Target, the type I-E CRISPR-associated protein Cse2/CasB from Salinibacter: MSTESQTEADWDNLTDGLWQMYERLGNGDQAELRRGLPSEPFWRMLGYIGREDVHEDDLSKWQTLIQCIALSGYEGTPFGVALWRMGASEERPEQPGYSKQRLKRLLEADDDQLPTLLRHTAKQMRSADQSANWNAARKLLFYDGDSAEKARLRIAQQYYTYTTHSNQDDSTDE

Starting binder, a nanobody: EVQLVESGGGVVQPGGSLRLSCVASRINVRFFPIAWYRQTPGNQRDWLATINFLSKTEYADSVKGRFTVSRDNAKNTVYLQMNSLRPEDTALYYCRDDFLGYWGQGTLVTVSS

Co-folded model of the target and the binder:
């Protein structure tokens, strides 16, 4: 039975689960989480992850992740695709909403910078009415070394591949 | 309105086994901590076991090793497998969403000769 250890698949559903819990909270609790406050519902959510998996040194990462999900919402859209699509102008449909310069800063961020950049990104997404699959951001926040690099590469691939498809628009239409 | 419906209770002899089911509506059991409790007449409900959204499980000492909580996401159902039942396990068994606080109506388990 696999209940003795957590698999990658269970953790890949974490951000969806946090969103599902968030959606069932009352308006006041939701507002506190959007502000990044470690309010009662914040601690309730963390309690169900488990003490052994919520290290004290990581509390600011959890605050950031939950705040970002609360601000922009969750959906299955890959994170890099969401970055490209958000706020894209009908006047310039081939230009990304989240600039290539911003993406570079986000993907090069160290542990001290990353929470602030993600919160700014989530606020930008909120203003653009854009949700995303925040599992990629979870991996950026919590992983080190090669695993973190894999997460960064995947986000970049999502973003730039979408740009490539947009530039290949076709007169071969439907 | 979250709804939790327990089933699978019944009469069983000591040493026997039963499997309880908790079918949820209007929440997805995959993402919420679902727990089992039991209550005997005149007493408070006692916590027994919980499964959370990461599939981590916890058990009260009184049932550890005999009871197993599990989940079937496709059926939106949480189970309590009860083995090596004893007369003192006779109780009304409830499931609960421990995050939102919704209770089921309970299913009766009687362990007697």
């Amino acid at each position: 039975m696999s209940t003795e250890s957590q698999t990658e698949a269970d953790w890949d559903n974490l951000t969806d689960g946090l969103w599902q819990m968030y959606e069932r909270l009352g308006n006041g609790d939701q507002a506190e989480l959007r502000r990044g406050l470690p309010s009662e519902p914040f601690w309730r959510m963390l309690g169900y992850i488990g003490r052994e998996d919520v290290h004290e040194d990581d509390l600011s990462k959890w605050q950031t992740l939950i705040q970002c999900i609360a601000l922009s919402g969750y959906e299955g859209t890959p994170f890099g695709v969401a970055l490209w699509r958000m706020g894209a102008s009908e006047e310039r449909p081939e230009q990304p909403g989240y600039s290539k310069q911003r993406l570079k800063r986000l993907l090069e961020a160290d542990d001290d910078q990353l929470p602030t950049l993600l919160r700014h990104t989530a606020k930008q997404m909120r203003s653009a009415d854009q949700s995303a699959n925040w599992n990629a951001a979870r991996k950026l926040l919590f992983y080190d070394g090669d695993s973190a690099e894999k997460a960064r590469l995947r986000i970049a691939q999502q973003y730039y591949t979408y740009t490539t498809h947009s530039n290949q628009d076709d007169s071969t239409d439907e | 309105e979250v709804q939790l419906v327990e089933s699978g209770g019944g009469v069983v002899q000591p040493g026997g086994s039963l499997r309880l089911s908790c079918v949820a509506s209007r929440i997805n059991v995959r993402f919420f901590p679902i727990a089992w409790y039991r209550q005997t007449p005149g007493n408070q409900r006692d916590w027994l076991a919980t499964i959370n959204f990461l599939s981590k499980t916890e058990y009260a000492d009184s049932v550890k090793g005999r009871f197993t909580v599990s989940r079937d996401n496709a059926k939106n159902t949480v189970y309590l497998q009860m083995n090596s039942l004893r007369p003192e396990d006779t109780a009304l068994y409830y499931c609960r969403d421990d995050f939102l606080g919704y209770w089921g109506q309970g299913t009766l388990v009687t362990v007697s000769s």

The site is mostly helical. It offers the target's hydrophobic Trp11, Leu14, Met21, Tyr48 and Ile49, basic Arg24 and Arg44, and acidic Asp10, Glu52 and Asp53. Numbering runs sequentially along each chain, without an antibody scheme. All structures and effects on binding here come from computation, not experiment.

Each round mutates the binder and compares it with the baseline, the best design so far.

## Round 1: I27F

The binder's Ile27, in CDR1, only grazes target Arg24. In terms of predicted binding, I27F makes the binder far inferior to the baseline. No reliable bound structure emerges, so the cause is unclear.

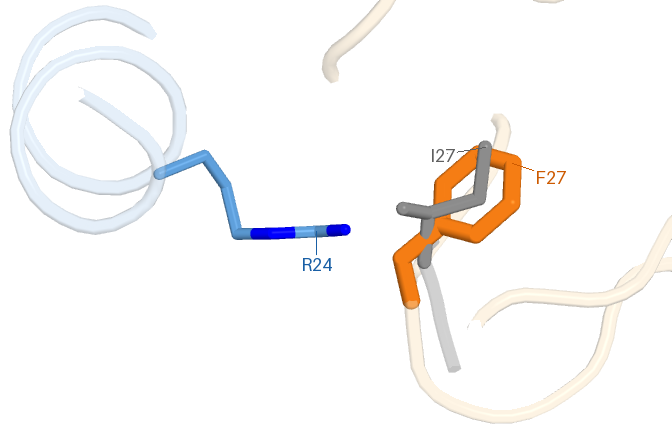
I27F near target Arg24, with the old side chain gray, the new one orange and target residues blue. In every panel, a dashed line is a polar contact in that particular model; only those that persist from model to model count as bonds in the text.

## Round 2: L100F

In CDR3, Leu100 rests against target Arg24. Put simply, L100F is predicted to make the binder stick much less tightly. The complex cannot be modelled with confidence; perhaps the ring is too bulky here.

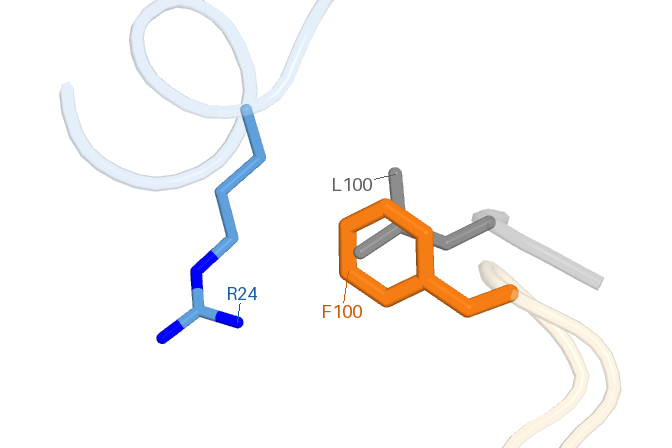
L100F beside target Arg24.

## Round 3: P33V

Pro33, in CDR1, lies against target Tyr48. The computed affinity of the P33V variant comes out far behind the baseline. Its placement is uncertain, but proline restricts the backbone, and losing that restraint may unsettle the loop.

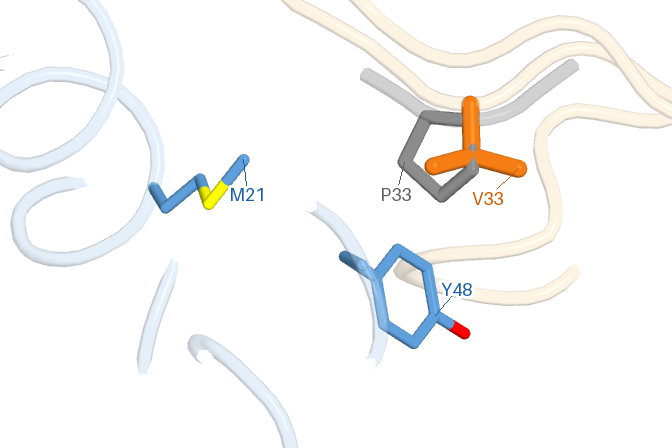
P33V with target Met21 and Tyr48.

## Round 4: N52R

The binder's Asn52, in CDR2, hydrogen-bonds to the backbone of target Tyr48. What N52R does is greatly boost predicted binding, and it enters the baseline.

Arginine keeps that bond, adds one to the Ile49 backbone, leans on Tyr48 and forms a salt bridge with target Glu52. Its reach and positive charge probably suit this acidic edge. Elsewhere, binder Arg30 pairs with target Asp10, while binder Phe53 and Leu54 lose some packing.

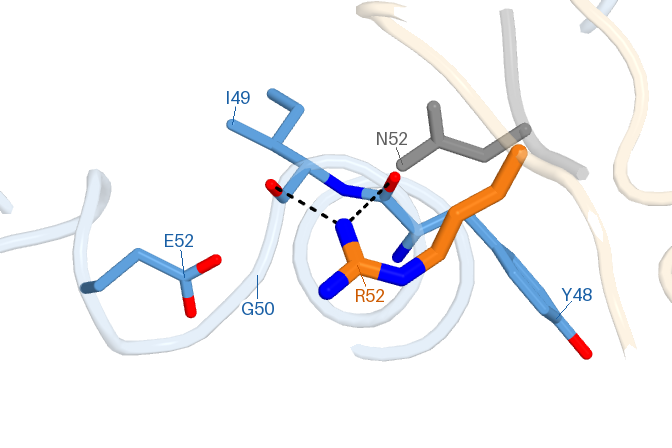
N52R with target Tyr48, Ile49, Gly50 and Glu52.

## Round 5: R52F

The binder's Arg52 now engages target Tyr48, Ile49 and Glu52. R52F presumably makes the binder inferior to the baseline. The ring still meets Tyr48 but supplies neither hydrogen bonds nor charge, which likely explains the drop. Binder Phe99 also loses its backbone hydrogen bond to target Arg44.

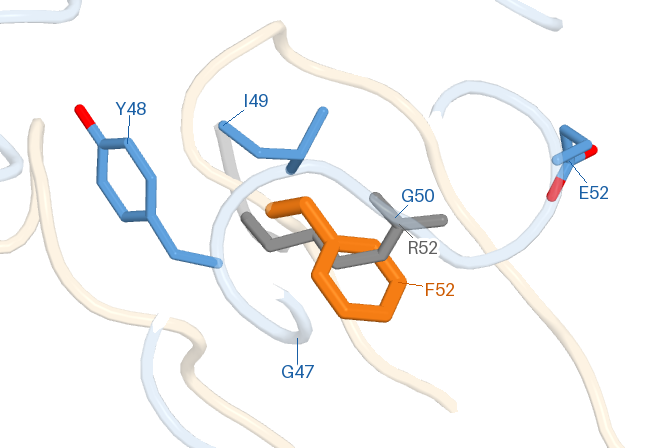
R52F with target Tyr48, Ile49 and Glu52.

## Round 6: F99V

Phe99, in CDR3, nestles among target Met21, Leu25, Arg44, Met45 and Tyr48, with a backbone bond to Arg44. With F99V, the binder is expected to hold on far less tightly. Valine reaches only Tyr48, apparently too small to fill this largely hydrophobic patch. Contacts shift in CDR2 too, bringing binder Glu58 near the like-charged target Glu52.

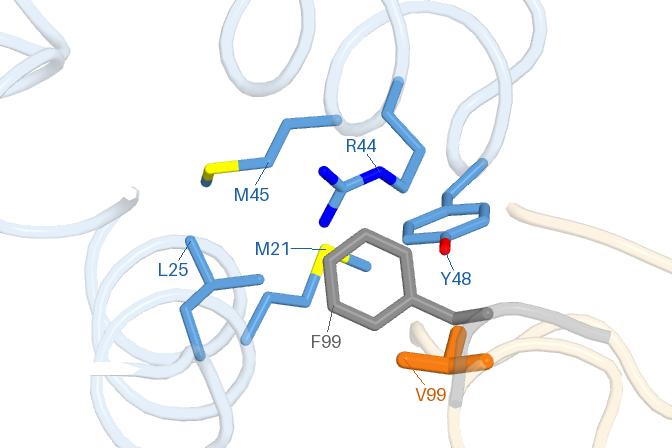
F99V among target Met21, Leu25, Arg44, Met45 and Tyr48.

## Round 7: R52Y

Binder Arg52 bonds to the backbone of target Tyr48 and Ile49 and pairs with target Glu52. The R52Y variant's predicted affinity falls well short of the baseline's. Tyrosine lies against Tyr48, Ile49 and Gly50, but the polar links vanish, as do those from binder Arg30 to Asp10 and binder Phe99 to Arg44. Broader packing seems no substitute for them.

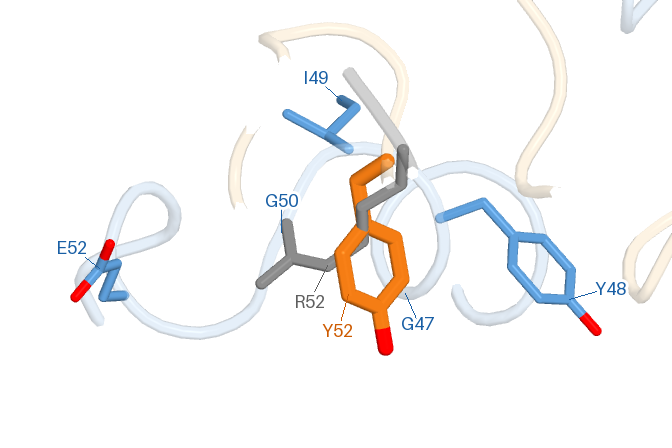
R52Y with target Tyr48, Ile49, Gly50 and Glu52.

## Round 8: P33M

Binder Pro33 contacts target Tyr48. P33M sharply reduces modelled binding. Methionine still touches Tyr48, yet binder Phe32, Arg52 and Phe99 all lose contacts. Together with the valine result, this suggests that proline's compact, rigid shape helps position the surrounding residues.

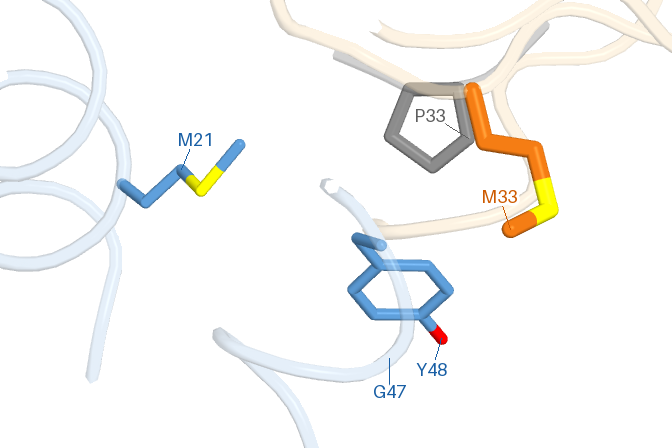
P33M with target Met21, Gly47 and Tyr48.

## Round 9: N28D

Asn28, in CDR1, just brushes target Gln20. N28D makes the binder superior to the baseline in predicted binding, and is carried forward. Aspartate also only brushes Gln20, so the contacts do not explain the gain.

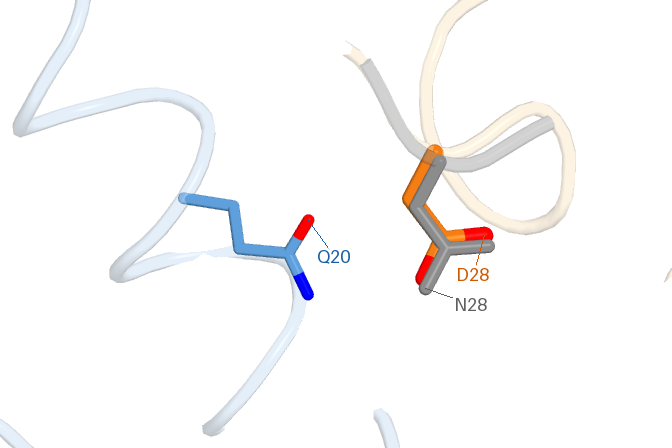
N28D near target Gln20.

## Round 10: I27Y

Binder Ile27 makes only glancing contact with target Arg24. I27Y is predicted to make the binder stick more tightly, and joins the baseline.

Tyrosine settles against Arg24, while binder Phe32 gives up that contact. Aromatic rings often pair well with arginine, but a ring alone cannot be the explanation, given round 1. The hydroxyl may matter, or the intervening mutations may have changed the setting.

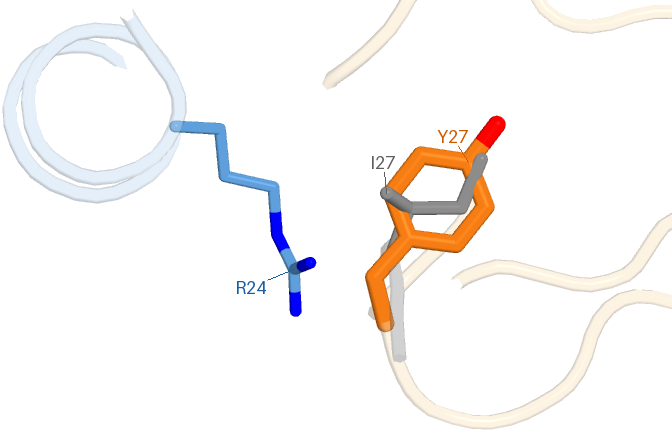
I27Y beside target Arg24.

## Round 11: E58D

Glu58, in CDR2, has no lasting contact with the target. The computed affinity of the E58D variant comes out about even, and the baseline stands. Aspartate keeps the charge and likewise makes no steady contact, so little change is plausible.

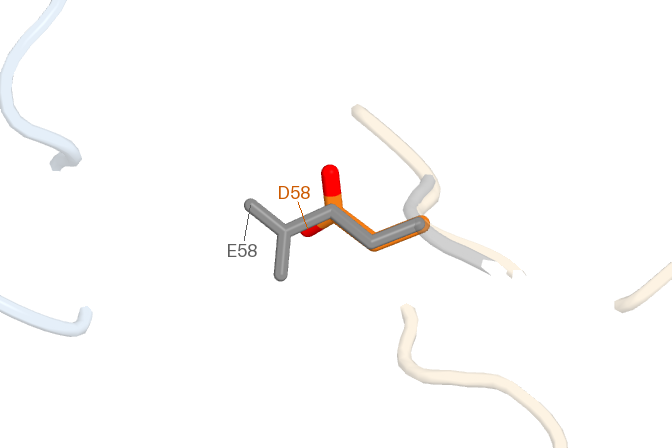
E58D, with no target residue close enough to draw.

## Round 12: S55G

Ser55, also in CDR2, lacks a consistent partner on the target. S55G reduces predicted binding. Glycine finds no partner either, but contacts shift elsewhere: some packing is gained, while binder Arg30 and Arg52 lose hydrogen bonds to the backbone of target Tyr48 and Ile49, respectively. Glycine's flexibility may loosen the loop.

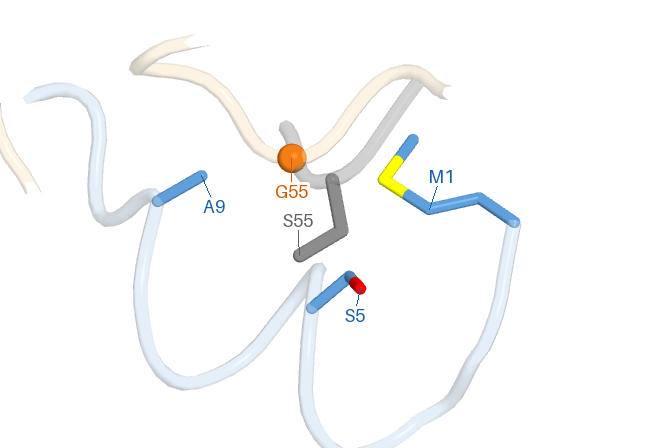
S55G with target Met1, Ser5 and Ala9.

## Round 13: F31L

Phe31, in CDR1, covers target Asn13, Gly17 and Gln20. F31L presumably leaves the binder far inferior to the baseline. Leucine meets Leu14 and Gly17 instead, and binder Arg30 and Phe99 lose their backbone bonds. Glycine leaves an open spot on the target helix, which a flat ring probably covers better.

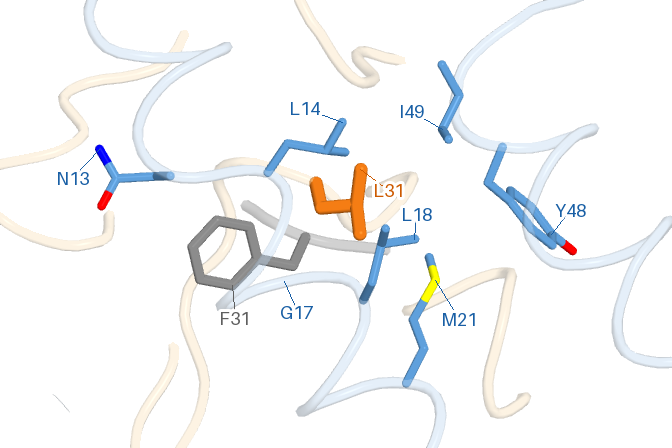
F31L with target Asn13, Leu14 and Gly17.

## Round 14: F32Y

The binder's Phe32 sits against target Gln20 and Met21. F32Y is expected to weaken the binder's grip greatly. Tyrosine retains only Met21, and the backbone bonds of binder Arg30 and Phe99 again disappear. There may be no room for the added hydroxyl.

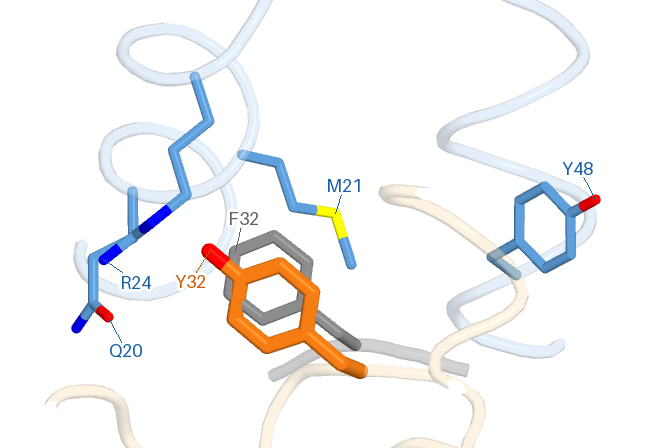
F32Y with target Gln20, Met21, Arg24 and Tyr48.

## Round 15: R52E

In this baseline, binder Arg52 touches target Tyr48, bonds to the Ile49 backbone and pairs with target Glu52. The predicted affinity of the R52E variant comes out far behind. Glutamate scarcely reaches Tyr48 and Gly50, and binder Phe53 loses target Asp10 and Trp11. Reversing the charge removes the salt bridge and probably brings repulsion from the acidic edge.

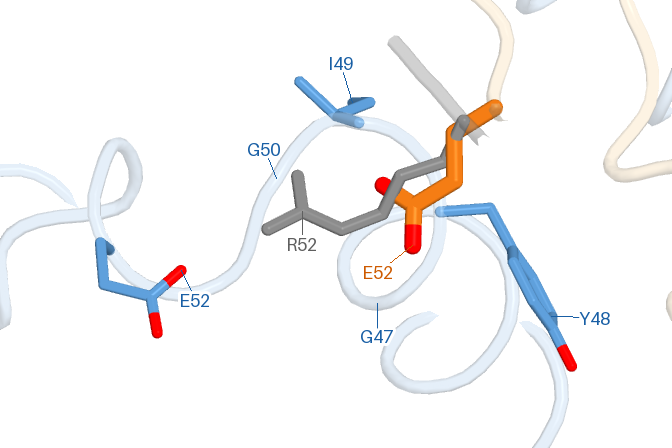
R52E with target Tyr48, Ile49, Gly50 and Glu52.

## What the target wants

The best design combines N52R, N28D and I27Y: EVQLVESGGGVVQPGGSLRLSCVASRYDVRFFPIAWYRQTPGNQRDWLATIRFLSKTEYADSVKGRFTVSRDNAKNTVYLQMNSLRPEDTALYYCRDDFLGYWGQGTLVTVSS

It is predicted to bind far better than the start, with a confidently modelled interface.

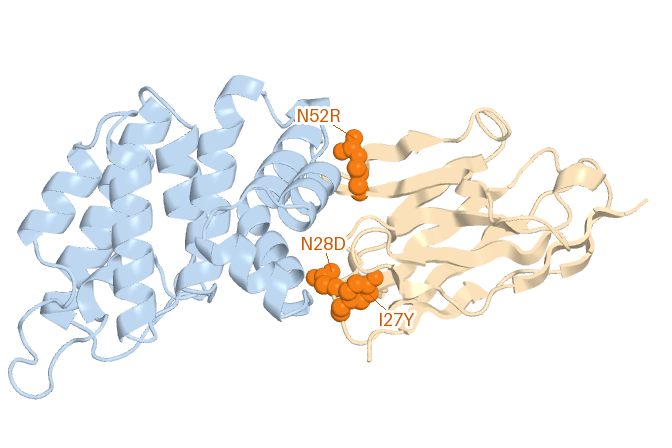
The final complex, with the target pale blue, the binder pale orange and the side chains that differ from the start as orange spheres.

The predictions favor a hydrophobic center with positive charge at its edge. On the binder, the center needs Phe31 over target Gly17, Phe32 against Met21, a rigid Pro33 beside Tyr48, and a large Phe99 reaching Met21, Leu25 and Met45. At the edge, a long, positive Arg52 pairs with target Glu52. Binder Lys56 adds salt bridges to Glu52 and Asp53, and binder Phe53 and Leu54 cover Trp11, though these three were never varied. Binder Tyr27 and Leu100 suit target Arg24, and Asp28 helps for unclear reasons.

The predictions argue against aromatic or acidic side chains at binder position 52, smaller aliphatic ones at 31 or 99, a hydroxyl at 32, phenylalanine at 100 or (in the starting design) 27, glycine at 55, and replacing Pro33.